The nanobody in this review covers a largely nonpolar patch on UPF0310 protein C4N9_14525 from Pseudomonadota, where a helix near the end of the chain meets neighboring strands and loops. All structures are modelled, and every gain, loss or lack of change is a computational estimate rather than a measurement.

Target sequence: MSVRNWIAVASADHVAKGRQGGFMQVNHGKEAPLRRLRPGDVVAYYSPRQQMRGGEPRQAFTALGVVADGPIYRGEMGNGDTAHRRDVTWQATQDAPIRPLLAHLSFGGPHWGAPFRYGLFEITAEDMAVIADAMRPA

Starting nanobody: QVQLVESGGGLVQPGGSLRLSCAASGFTISGSTMNWYRQVPGQGLEWVTSIYLPDLKTYADSVKGRFTVSRDNPKSTVSLQMNSLKPEDTGVYYCMAIVRRRGITKHWGQGTQVTVSS

Residues are numbered sequentially along each chain, without an antibody numbering scheme. At the start, the binder's T33, Y52 and I98 meet the target helix around A129, while its L53 and L56 reach the target's L64 and V66. Each candidate is built on and compared with the working design, the best one so far.

## Candidate 1: position 56

L to I at position 56, in CDR2, is predicted to diminish binding sharply. The original leucine rests on the target's V66, while the mutant yields no reliable pose. Isoleucine branches closer to the backbone, which may matter here, but there are no new contacts to test that idea. The starting sequence remains the working design.

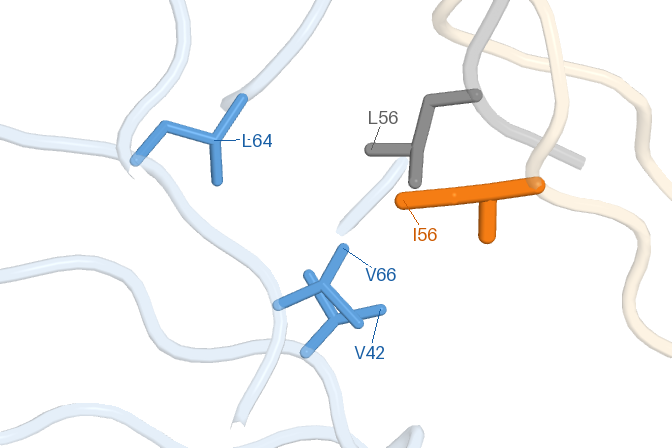
L to I at position 56 near the target's V42, L64 and V66, with the old side chain gray, the new one orange and target residues blue. Each close-up shows one of several predicted models, with close polar atoms joined by dashes; a bond that most other predictions lack is treated as absent in the text.

## Candidate 2: positions 31, 32 and 100

With G to D at position 31, S to H at position 32 and R to Y at position 100, predicted binding is reduced. Beforehand, in CDR1, the backbone of G31 hydrogen-bonds to the target's R136, and S32 grazes the target's D133 and R136. R100, in CDR3, lies against the target's A134. The mutant cannot be placed with confidence, and no single mutation can be blamed. None is kept.

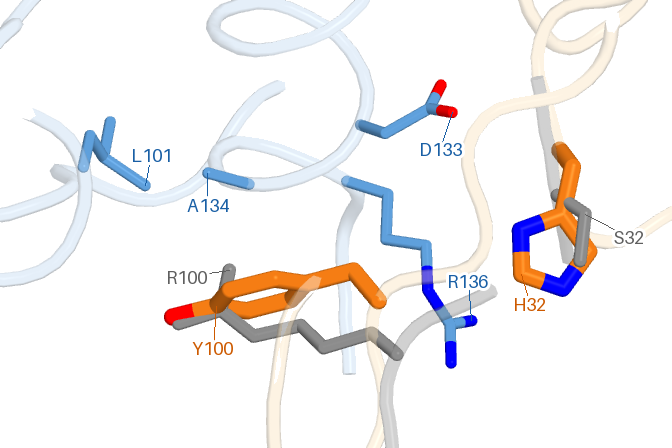
R to Y at position 100 and S to H at position 32, with the target's L101, D133, A134 and R136.

## Candidate 3: positions 32, 52 and 98

Combining S to H at position 32, Y to F at position 52 and I to F at position 98 gives a large predicted gain. Histidine reaches further than serine, both lying against the target's R136 and hydrogen-bonding to it. In CDR2, Y52 touched the target's A129 and A132, whereas F52, without the hydroxyl, sits among the nonpolar V42, L64, M128 and A132. In CDR3, F98 keeps isoleucine's contacts with the target's V130 and D133 but leaves A129.

Elsewhere, the binder's T33, W47 and P54 gain contacts, while its G31 and D61 let go of the target's R136 and S2. The credit belongs to the mutations as a group, and all three enter the working design.

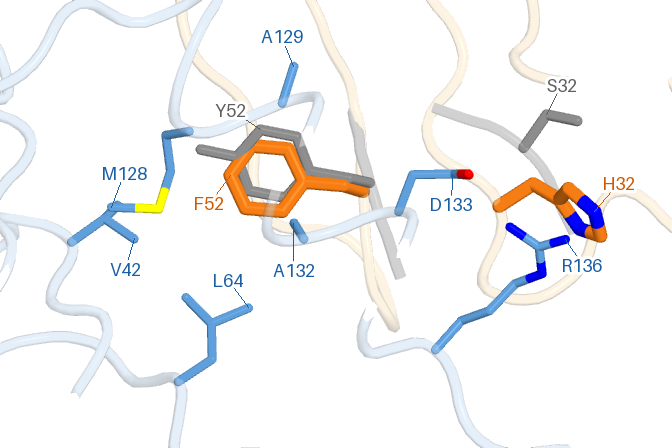
Y to F at position 52 and S to H at position 32, with the target's V42, L64, M128, A129, A132, D133 and R136.

## Candidate 4: position 56

L to I at position 56, now on the updated working design, is expected to enhance affinity. Isoleucine keeps leucine's contact with the target's V66 and adds Q91, which the binder's P54 releases. The binder's F98 also reaches the target's A129, and its K64 hydrogen-bonds to the backbone of the target's M1. The contrast with candidate 1 suggests that this mutation depends on how the surrounding loops sit. I56 is carried forward.

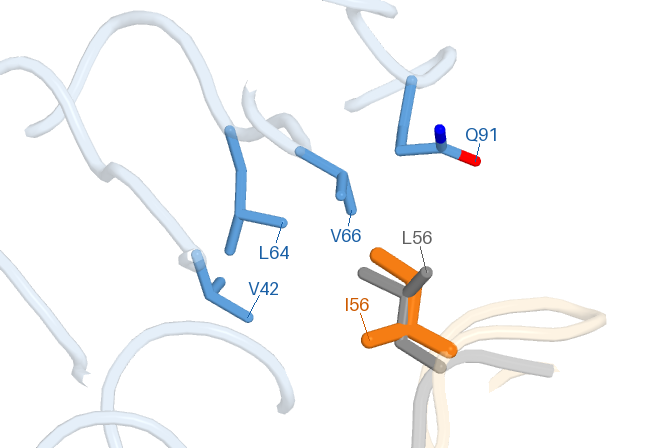
L to I at position 56, with the target's V42, L64, V66 and Q91.

## Candidate 5: positions 58, 98 and 104

For T to Y at position 58, F to L at position 98 and I to T at position 104, the predicted effect is strongly negative. In the working design, T58 only brushes the target's N5 and V42, F98 covers its A129, V130 and D133, and I104 leans on its L101 and H104. No dependable pose emerges for the mutant. Shrinking both CDR3 side chains may cost nonpolar contact, or tyrosine may crowd CDR2, and these causes cannot be separated. The set is dropped.

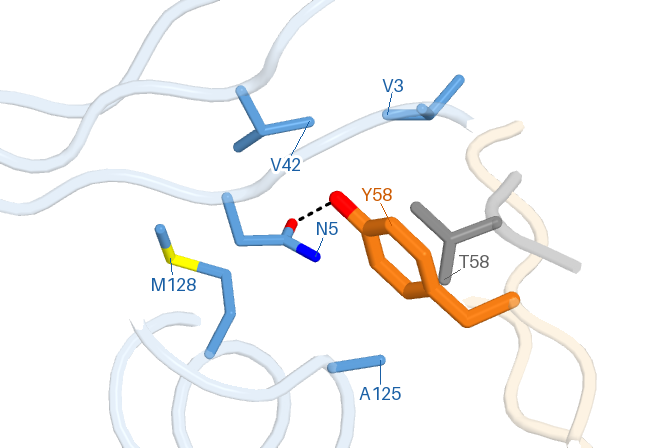
T to Y at position 58, with the target's V3, N5, V42, A125 and M128.

## Candidate 6: positions 52, 56 and 100

F to I at position 52, I to Q at position 56 and R to K at position 100 together bring a large predicted loss. Residue 52 trades the target's L64 for A129 while retaining V42 and A132. The polar Q56 still meets the target's V66 but loses Q91, and K100 gives up the target's A134, barely reaching R136. The binder's L53, D61 and K64 also lose contacts. Looser packing in both loops is a plausible cause, and the working design is unchanged.

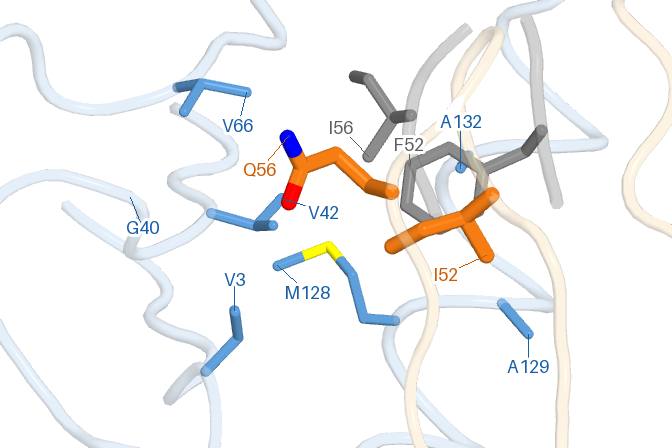
F to I at position 52 and I to Q at position 56, with the target's V3, G40, V42, V66, M128, A129 and A132.

## Candidate 7: position 52

With F to I at position 52 alone, predicted binding is improved. The ring touched the target's V42, L64 and A132, whereas isoleucine settles on A129 and A132. Alanines leave a helix surface open to close approach, so a compact branched side chain may fit better despite its shorter reach. This points to the other mutations, or the combination, as the source of candidate 6's loss. I52 joins the working design.

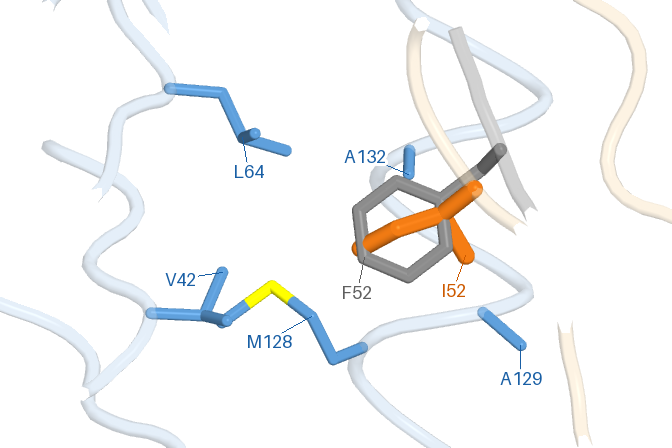
F to I at position 52, with the target's V42, L64, M128, A129 and A132.

## Candidate 8: position 31

G to D at position 31 is expected to reduce affinity substantially. Both residues only skim the target's R136, and aspartate forms no salt bridge with it. The binder's K64 and R100 gain hydrogen bonds, but its T33 loses one to the backbone of the target's A129, and its L53 and I56 slip off the target's A132 and Q91. Glycine may permit a CDR1 shape that supports these central contacts, which could also bear on candidate 2. G31 stays.

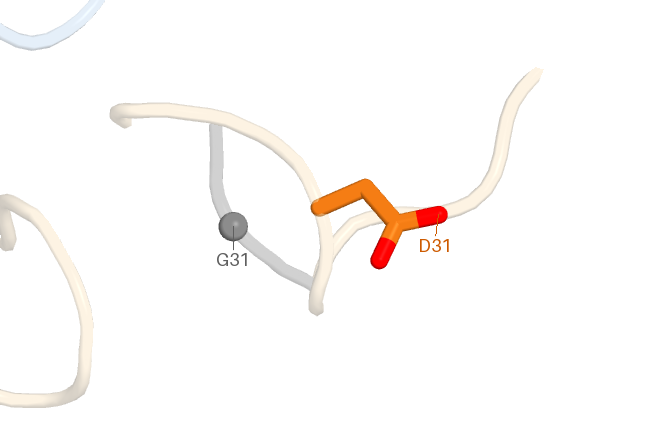
G to D at position 31, with no target residue close enough to be drawn.

## Candidate 9: position 100

R to Y at position 100 leaves predicted binding essentially unchanged. Arginine lies against the target's A134, while tyrosine contacts D133 and R136 and hydrogen-bonds to D133. The exchange appears to be even, showing that a new hydrogen bond need not bring a predicted gain. The working design keeps R100.

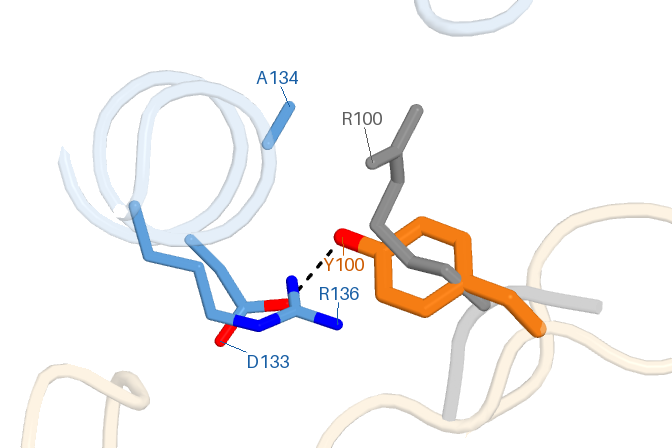
R to Y at position 100, with the target's D133, A134 and R136.

## Candidate 10: position 104

I to Y at position 104, in CDR3, is predicted to diminish binding greatly. Isoleucine sits on the target's L101 and H104. Tyrosine keeps L101 but leaves H104, extending to D133 and A134 and hydrogen-bonding to the backbone of V130. Meanwhile the binder's T33 loses its hydrogen bonds to the target's A129 and D133 backbone, and its L53 loses the target's A132. The longer side chain may nudge the binder out of position on the helix, so I104 is retained.

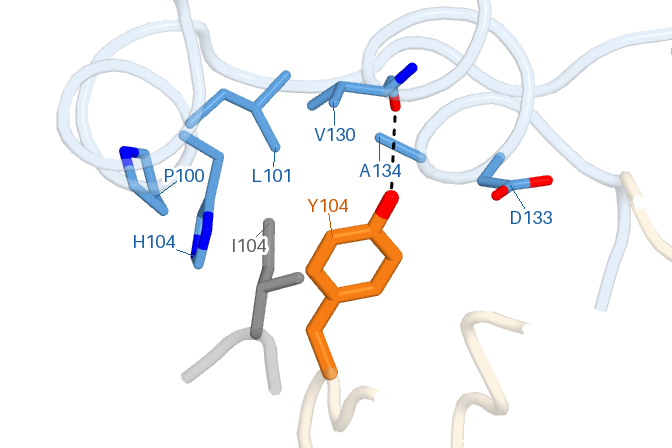
I to Y at position 104, with the target's P100, L101, H104, V130, D133 and A134.

## Candidate 11: position 56

The predicted effect of I to T at position 56 is negative. Isoleucine presses against the target's V66 and Q91, but threonine hardly reaches V42 and V66. The binder's L53 and I104 also lose the target's R136 and L101. Threonine shares isoleucine's branching but is smaller and more polar, so nonpolar bulk appears to matter here. I56 remains.

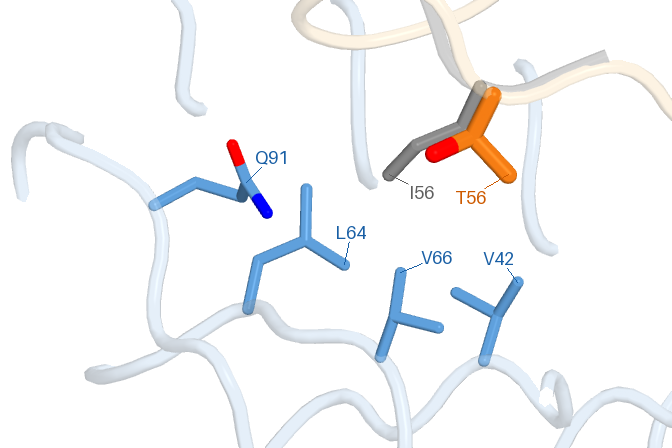
I to T at position 56, with the target's V42, L64, V66 and Q91.

## Candidate 12: position 58

T to L at position 58, in CDR2, is predicted to boost binding. Threonine makes only glancing contact with the target's V3, N5 and A125, while leucine lies against A125 and M128. The longer hydrocarbon side chain probably buries helix surface that threonine left underused. L58 becomes part of the working design.

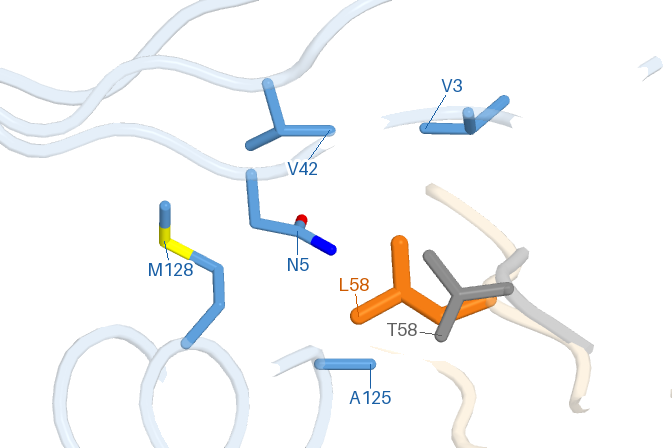
T to L at position 58, with the target's V3, N5, V42, A125 and M128.

## Candidate 13: position 58

After L to M at position 58, predicted binding is about the same. Methionine preserves the contacts with the target's A125 and M128 and adds A129. Either nonpolar side chain seems to cover this spot adequately, and L58 is kept.

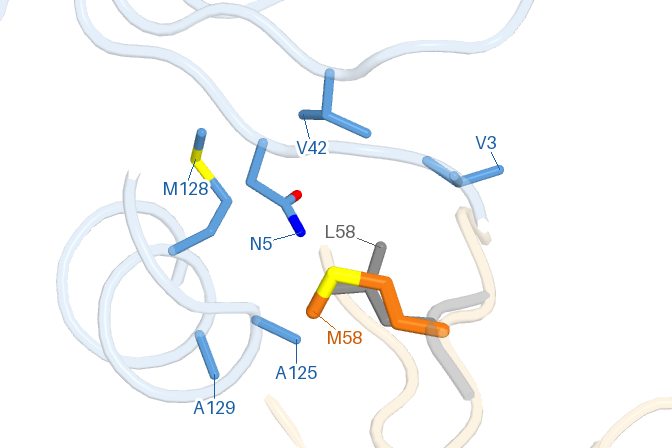
L to M at position 58, with the target's V3, N5, V42, A125, M128 and A129.

## Candidate 14: position 35

N to S at position 35, in CDR1, has a neutral predicted effect. Asparagine is only just within reach of the target's A129, and serine makes no consistent contact, so there is apparently little to lose. N35 stays.

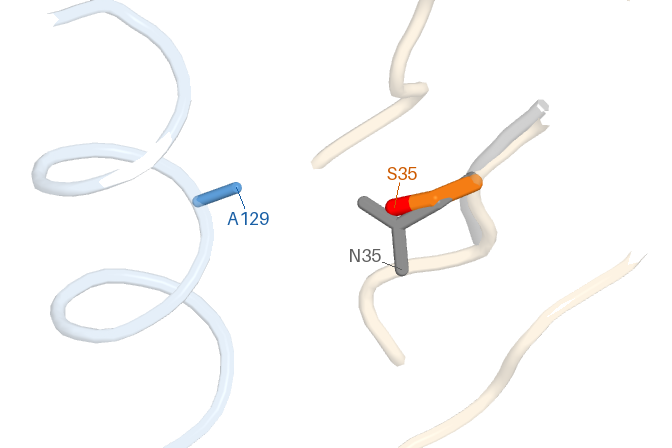
N to S at position 35, with the target's A129.

## Candidate 15: position 53

L to I at position 53, in CDR2, produces no clear predicted gain or loss. Leucine touches the target's Q91, T93, A132, M135 and R136, whereas isoleucine keeps only R136. The contacts do not explain why this costs so little. L53 is retained.

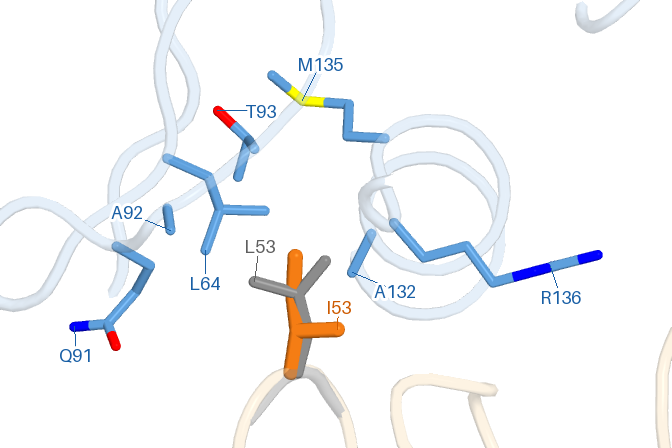
L to I at position 53, with the target's L64, Q91, A92, T93, A132, M135 and R136.

## The resulting design

Candidate 12 is the best overall, with a confidently modelled interface and a large predicted gain over the start. It carries S to H at position 32, Y to I at position 52, L to I at position 56, T to L at position 58 and I to F at position 98.

Final nanobody: QVQLVESGGGLVQPGGSLRLSCAASGFTISGHTMNWYRQVPGQGLEWVTSIILPDIKLYADSVKGRFTVSRDNPKSTVSLQMNSLKPEDTGVYYCMAFVRRRGITKHWGQGTQVTVSS

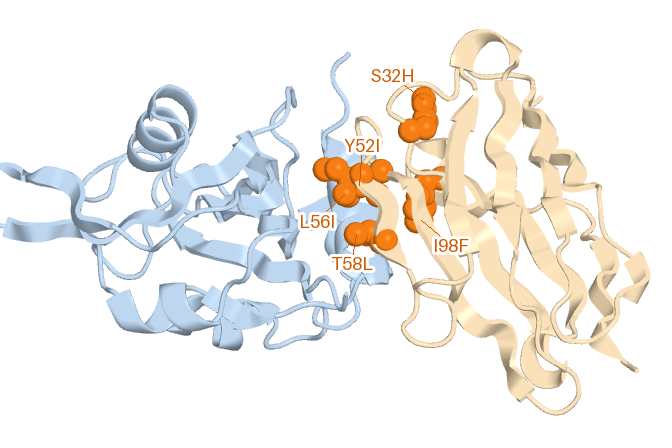
The whole final complex, with the target pale blue, the binder pale orange and side chains that differ from the start as orange spheres.

## What this target wants

The predictions favor nonpolar coverage of the target's helix, with the binder's I52 on A129 and A132, leucine or methionine at position 58 on A125 and M128, and F98 on V130 and D133. At the flanks, they favor the binder's I56 on the target's V66 and Q91, and its I104 on the target's L101 and H104. Polar contacts complete the model: the binder's T33 hydrogen-bonds to the helix backbone, its H32 to the target's R136, and its Y37 to the target's E126. The benefits of H32 and F98 are predicted only as part of a group.

Binder positions 35, 53 and 100 tolerate the single mutations tried. The predictions disfavor aspartate in place of G31, a small polar residue at position 56 and tyrosine at position 104. Above all, they favor keeping the central fit around the binder's T33 and CDR2 over adding hydrogen bonds that disturb it.